Designing a minibinder against S100-A7-like 2

The site on protein S100-A7-like 2 mixes two kinds of chemistry. Its helices and an adjoining loop expose aliphatic and aromatic side chains, interspersed with hydroxyl groups, histidines and charges. A binder must cover the nonpolar surface without stripping water from polar groups it cannot pair. All structures and binding effects described here come from computation, not from experiment.

The target sequence is: MNIPLGEKVMLDIVAMFRQYSGDDGRMDMPGLVNLMKENFPNFLSGCEKSDMDYLSNALEKKDDNKDKKVNYSEFLSLLGDITIDHHKIMHGVAPCSGGSQ

The starting design, a helical minibinder of 93 residues, is: LSEFVDAFFSGDPKIAKKVFKVANELFEDYQDDLENMESLSLDEFENFVESAVEDAFELLKEELPEYSEEKLKKAAKAIVDTFMAYAMLKSQQ

Computed backbone of the complex, before any changes:
Amino acid sequence: MNIPLGEKVMLDIVAMFRQYSGDDGRMDMPGLVNLMKENFPNFLSGCEKSDMDYLSNALEKKDDNKDKKVNYSEFLSLLGDITIDHHKIMHGVAPCSGGSQ
Amino acid sequence: LSEFVDAFFSGDPKIAKKVFKVANELFEDYQDDLENMESLSLDEFENFVESAVEDAFELLKEELPEYSEEKLKKAAKAIVDTFMAYAMLKSQQ
Repeated sequence: MNIPLGEKVMLDIVAMFRQYSGDDGRMDMPGLVNLMKENFPNFLSGCEKSDMDYLSNALEKKDDNKDKKVNYSEFLSLLGDITIDHHKIMHGVAPCSGGSQ
Repeated sequence: LSEFVDAFFSGDPKIAKKVFKVANELFEDYQDDLENMESLSLDEFENFVESAVEDAFELLKEELPEYSEEKLKKAAKAIVDTFMAYAMLKSQQ
């Protein structure tokens, strides 16, 4: 394939977003959860309740319309925040919140 | 049409081409850093993100000077966020 790498990266991420978003071009909480479980399992602790609470809070921070959905630009910002949080966790990973106590 | 260009700009194919040009140049510049991102210290990671966003902003301003700095900064952050997400996706596979 002769597509330049930067363009390919951007197209691949858009395709991923479309796969988990609705016909309105927005992604709801179930879509985000599926996306993270299938494509970014290492970003999750593996404990469903903690992961659901984390993703719900992260989505809420980007949901300016308060409709529990994110458009593409909000989704990218959300992934950026999650990536930064994951980098911090890599230096001291805790399991589930109930298990880490 | 690119969803990225629609989200931050007019969605005009000419604008999309310029955004992809910036993305291609930026990825070449930061590919090694992206591949080694997980091995960076927290301070090194923060410096990498800050530098990448600033470089993306300057490249976008050169290609799209008609847009406001606020819009260009948001787009610059989005490009870097996209690259980081892609790097993390590849590292898990």

This is the first working design. Each mutant is built from the working design and compared with it, replacing it only if predicted to be better.

Glu38 to Lys with Ile79 to Glu is predicted to be neutral. Binder Glu38 rests against target Met90, which the lysine only grazes, and position 79 loses a marginal contact with target Met10. Neither original side chain forms a salt bridge with the target, which may explain why the charge changes are tolerated. Neither mutation is kept.

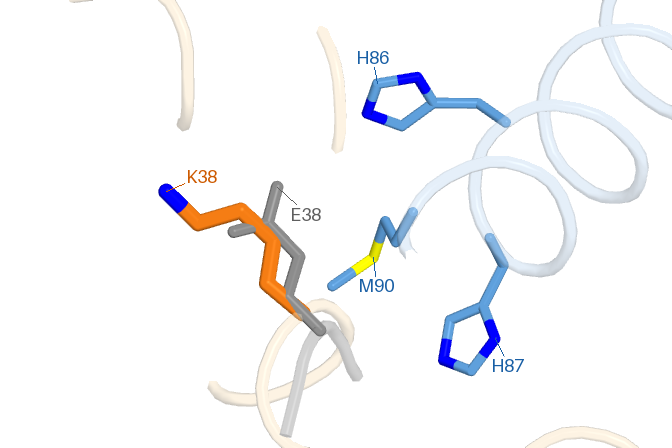
Glu38 to Lys near target His86, His87 and Met90, with the old side chain in gray, the new one in orange and target residues in blue. These views use one predicted model apiece and draw its polar contacts as dashes; some don't hold up in repeat predictions, and the text doesn't count them.

Leu1 to Tyr is expected to leave affinity unchanged. At the binder's amino terminus, a glancing contact with target Arg18 gives way to an equally slight one with target Leu11. The ring apparently finds little surface to bury, and leucine stays.

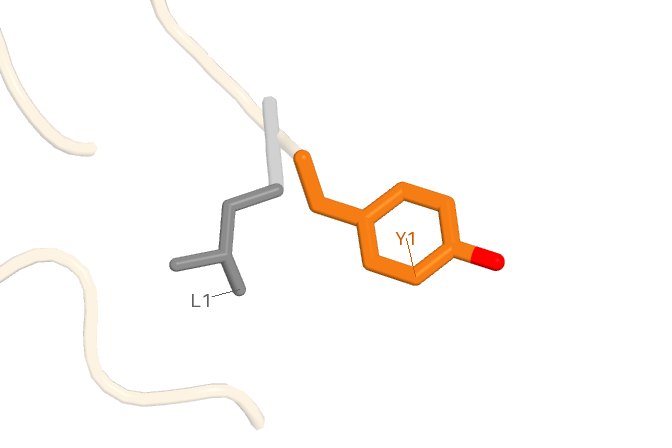
Leu1 to Tyr, with no target residue close enough to be drawn.

Phe27 to Met with Met88 to Phe gives a predicted gain. In the binder's second helix, Met27 covers the same target residues as the ring it replaces: Leu5, Gly6 and Val9. In the fourth helix, Phe88 keeps the methionine's contacts with target Phe43 and His86 and adds Phe40 and Thr83. A broad, rigid ring plausibly fills this aromatic pocket more completely, although the two mutations cannot be credited separately. Both enter the working design.

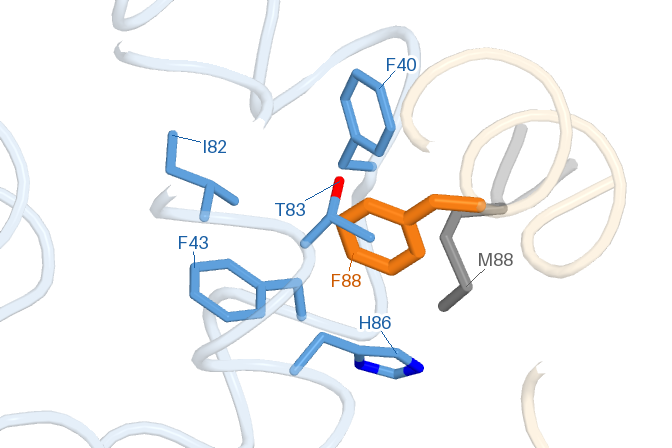
Met88 to Phe among target Phe40, Phe43, Ile82, Thr83 and His86.

For Glu38 to Asp with Leu42 to Asn, the predicted effect is neutral. Binder position 38 exchanges a hydrogen bond to target His86 for a backbone hydrogen bond with His91. Position 42, in the third helix, gives up packing against target Lys88 and His91 and forms a hydrogen bond to His87. These exchanges may roughly cancel, and the pair is set aside.

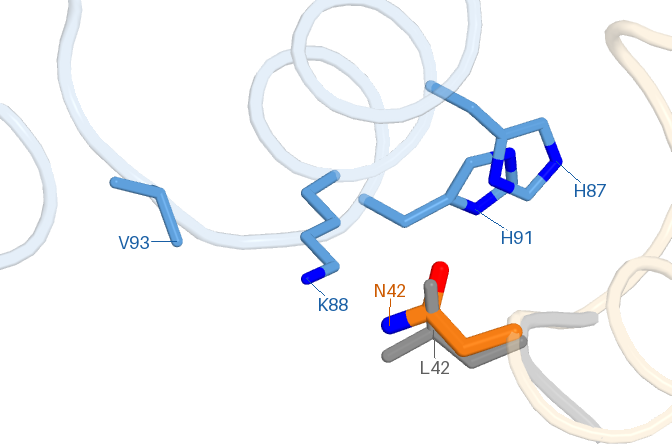
Leu42 to Asn beside target His87, Lys88, His91 and Val93.

Glu3 to Asp with Phe20 to Leu produces no predicted change. The shorter acid still forms the salt bridge to target Arg18 and still touches Tyr72. Binder Leu20 retains target Glu7 but no longer reaches Leu11, a contact that seems dispensable in this setting. The working design stands.

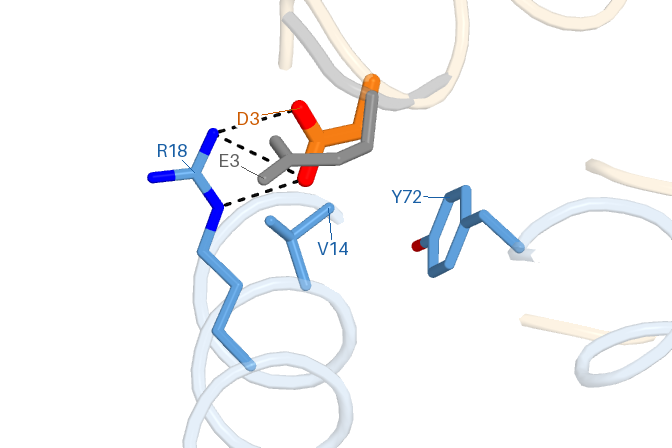
Glu3 to Asp near target Val14, Arg18 and Tyr72.

Thr82 to Gln is predicted to be neutral. The binder's threonine lies against target Val9, Met10 and Ile13. Glutamine leaves Val9, reaches Leu76 and forms a hydrogen bond to Tyr72, while nearby binder residues lose some nonpolar contacts. The new bond may merely compensate for that packing, so threonine remains.

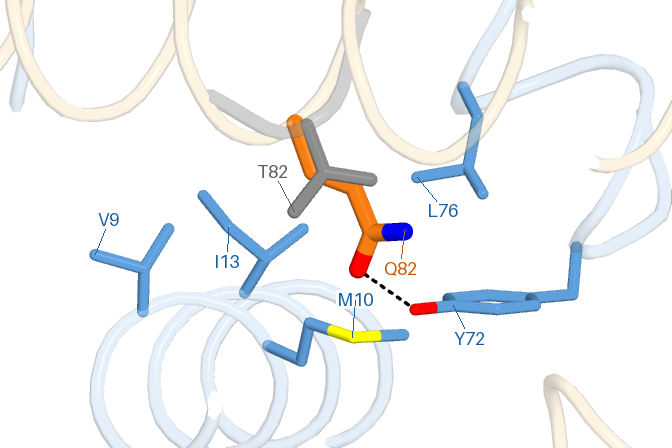
Thr82 to Gln among target Val9, Met10, Ile13, Tyr72 and Leu76.

The triple mutant Leu1 to Arg, Glu3 to Asp and Phe8 to Ala is expected to enhance affinity. Neither Arg1 nor Ala8 makes a lasting contact, and Asp3 trades the salt bridge with target Arg18 for a hydrogen bond to Ser73. The binder's first helix is evidently repositioned: its Phe4 leaves target Met10, Tyr72 and Leu76, while its Phe9 moves onto Met10 and Tyr72. Binder Phe20 also regains target Met10. The benefit may lie in this new seating, but no single mutation can be named as the cause. All three are carried forward.

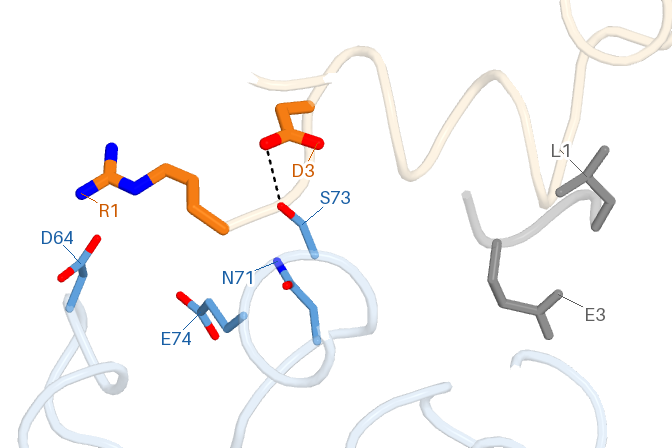
Glu3 to Asp and Leu1 to Arg, with the old binder laid onto the new pose, near target Asp64, Asn71, Ser73 and Glu74.

Ala78 to Asp is predicted to boost binding. Alanine, in the binder's fourth helix, scarcely reaches target Leu76. Aspartate packs against it and forms a hydrogen bond to target Ser73, which binder Lys74 now engages too. A carboxylate is a good acceptor for a serine hydroxyl, so the gain probably reflects a polar partnership added to closer packing. Asp78 joins the working design.

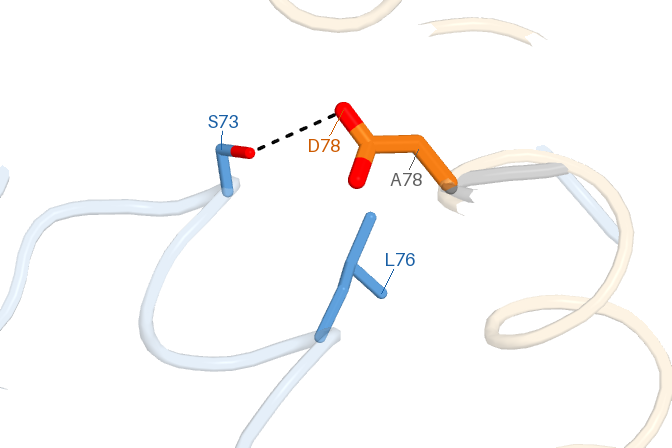
Ala78 to Asp beside target Ser73 and Leu76.

Leu42 to His with Gln92 to Leu brings a predicted loss. Binder His42 keeps target Lys88 but exchanges His91 for Val93. Near the binder's carboxyl terminus, Gln92 lies along target Phe40, Pro41 and Asn42 and forms a hydrogen bond to the Asn42 backbone. Leucine cannot make that bond and also loses Pro41. This is a likely cost, though the histidine may contribute, and both mutations are dropped.

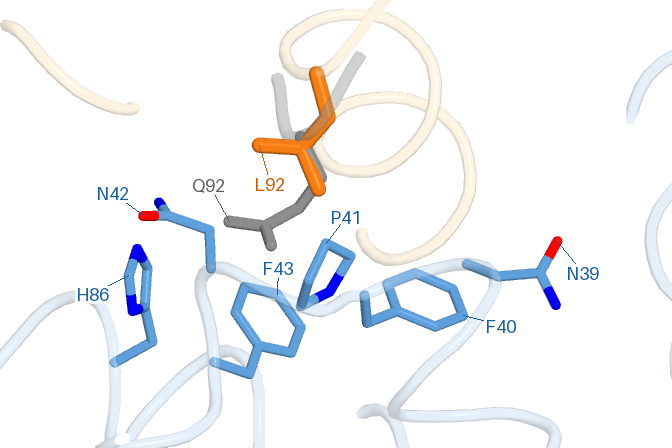
Gln92 to Leu beside target Asn39, Phe40, Pro41, Asn42, Phe43 and His86.

Together, Asn24 to Ser, Phe88 to Tyr and Gln92 to Val are predicted to be strongly deleterious. Binder Ser24 still touches target Pro4 but loses the asparagine's hydrogen bonds to the backbone of Gly6 and Glu7. Val92 brushes target Asn42 without bonding to its backbone. Tyr88 gains a hydrogen bond to target His87 and loses Ile82. Removing backbone anchors at two separate places could explain so large a loss, although the added hydroxyl may also be at fault. The mutant is discarded.

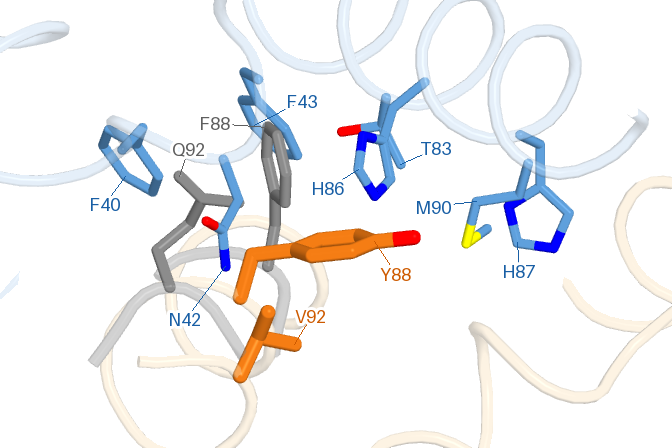
Phe88 to Tyr and Gln92 to Val near target Phe40, Asn42, Phe43, Thr83, His86, His87 and Met90.

Ile79 to Leu is expected to have no appreciable effect on affinity. The binder's leucine packs against target Met10, which isoleucine only skims. Since glutamate was also tolerated here, the position seems peripheral, and isoleucine is retained.

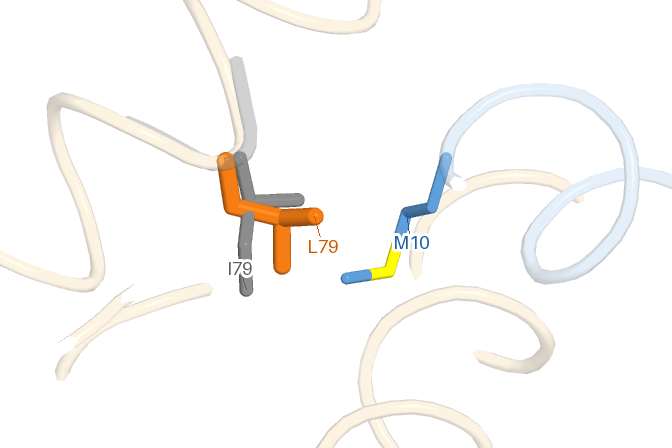
Ile79 to Leu beside target Met10.

Asp78 to Glu is a neutral change by prediction. The longer binder side chain preserves both the hydrogen bond to target Ser73 and the packing against Leu76. The site apparently accepts a carboxylate at either length, and aspartate stays.

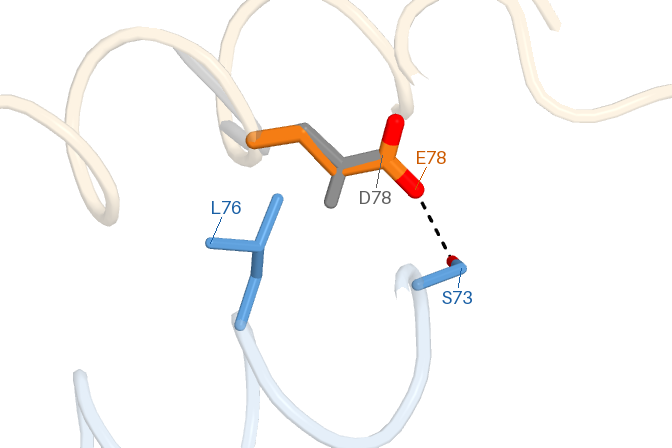
Asp78 to Glu next to target Ser73 and Leu76.

Combining Phe45 to Leu, Asn47 to Ser and Phe88 to Met is predicted to diminish binding. Binder Leu45 still meets target Ile84 and His87, though with a smaller side chain, and position 47 stays clear of the target. Met88 loses target Ile82. The result fits a preference for phenylalanine at 88, but the loss of the ring at 45 could also account for it. None of the three is kept.

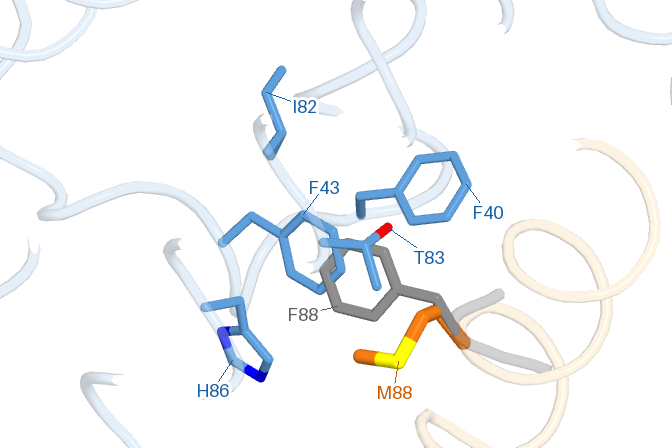
Phe88 to Met among target Phe40, Phe43, Ile82, Thr83 and His86.

Met27 to Tyr with Asp78 to Ala is expected to reduce affinity. The binder's tyrosine covers target Leu5, Gly6 and Val9, as methionine does. Alanine loses most of the contact with target Leu76, and the hydrogen bonds from binder positions 74 and 78 to Ser73 both vanish. Because this reverses a mutation that was favorable alone, it is the likelier cause. The working design is unchanged.

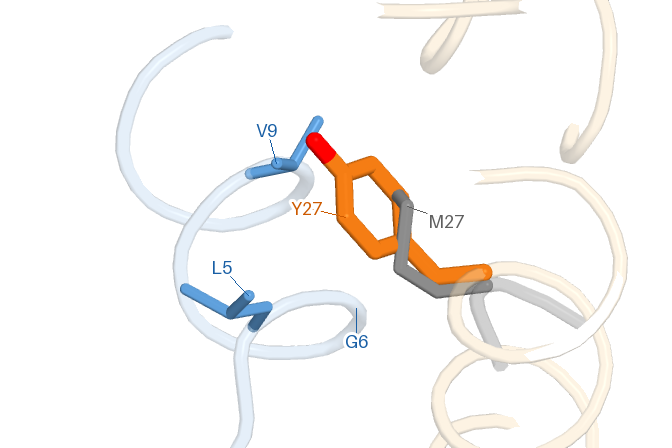
Met27 to Tyr against target Leu5, Gly6 and Val9.

A predicted loss follows from Glu38 to Leu with Asp78 to Lys. Binder Leu38 shifts from target Met90 to His86 and His87, with a backbone hydrogen bond to His91. Lys78 still bonds to target Ser73 but leaves Leu76, and binder Phe9 disengages from target Met10, Arg18 and Tyr72. A hydrogen bond to Ser73 is thus no guarantee of a good fit, though either mutation may be responsible. Both are rejected.

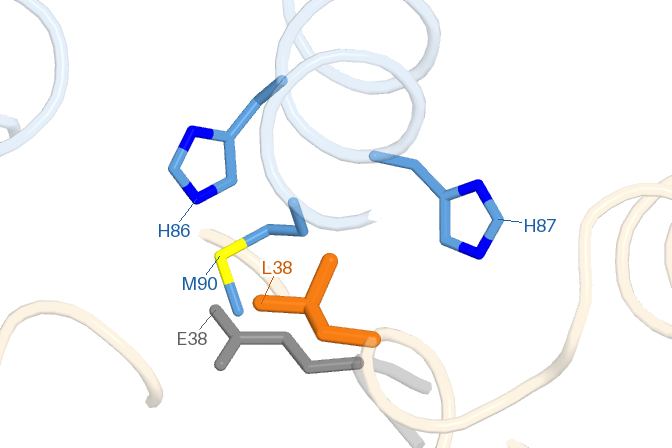
Glu38 to Leu near target His86, His87 and Met90.

Leu40 to Asn is predicted to be deleterious. This binder loop residue makes backbone hydrogen bonds with target His87 and His91 before and after the mutation, so the local contacts do not explain the loss. Farther away, binder Phe9 leaves target Met10 and Val14 while binder Phe4 returns to Met10. The leucine may help hold the binder's shape, and it is retained.

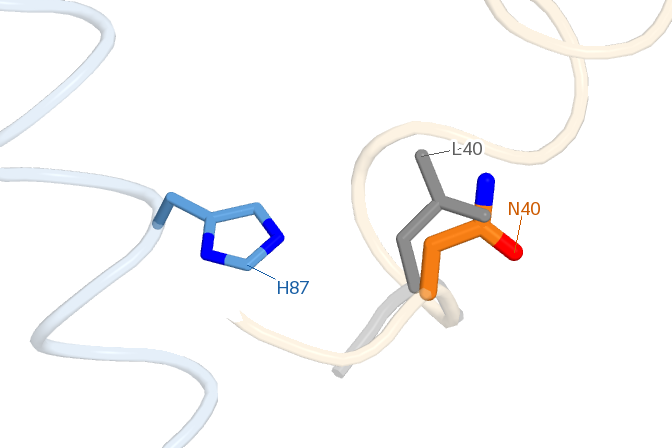
Leu40 to Asn beside target His87.

Phe9 to Leu with Thr82 to His is predicted to diminish binding. Binder Leu9 keeps target Val14 and Tyr72 but loses Met10 and Leu11. His82 leaves target Val9, reaches Leu76 and bonds to Tyr72, while binder Asp78 loses its hold on target Ser73 and Leu76. Glutamine made a similar bond to Tyr72 without penalty in an earlier working design, so the cost may come from the smaller residue at 9 or from crowding by the imidazole. Neither mutation is adopted.

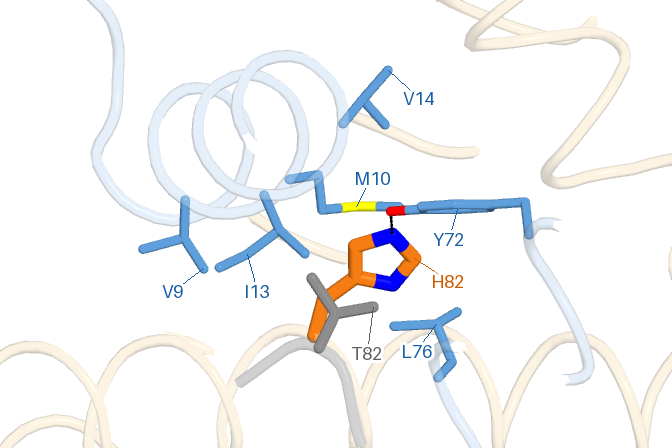
Thr82 to His among target Val9, Met10, Ile13, Val14, Tyr72 and Leu76.

The best design overall carries Leu1 to Arg, Glu3 to Asp, Phe8 to Ala, Phe27 to Met, Ala78 to Asp and Met88 to Phe. It is predicted to bind far better than the starting design, and its interface is modelled with confidence.

Its sequence is: RSDFVDAAFSGDPKIAKKVFKVANELMEDYQDDLENMESLSLDEFENFVESAVEDAFELLKEELPEYSEEKLKKAAKDIVDTFMAYAFLKSQQ

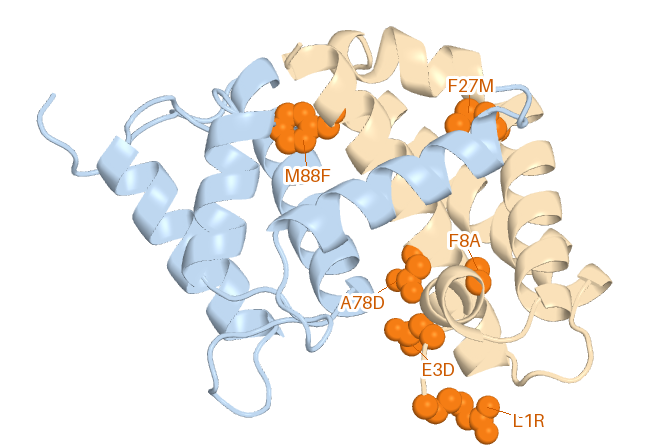
The final complex, with the target in pale blue, the binder in pale orange and the side chains that differ from the start as orange spheres.

The predictions favor a binder that covers two nonpolar regions. Along the target helix running from Leu5 to Val14, binder Phe9, Phe20, Met27, Thr82, Phe83 and Tyr86 supply the packing, with Phe9 also reaching target Tyr72. In the pocket formed by target Phe40, Phe43, Ile82, Thr83 and His86, the best designs place phenylalanine at binder position 88, while binder Phe45 covers neighboring target Ile84 and His87.

Around these regions, the predictions favor well-placed polar partners. The clearest is an acid at binder position 78, aspartate or glutamate, that bonds to target Ser73 and rests on Leu76. The amides of binder Asn24 and Gln92, which bond to the target backbone, also appear worth keeping, as does leucine at binder position 40. Binder positions 1 and 79 are permissive. The changes to avoid, mostly judged from combined mutations, are removing those amides, shrinking the rings at binder positions 9, 45 and 88, and replacing the acid at 78 with alanine or lysine.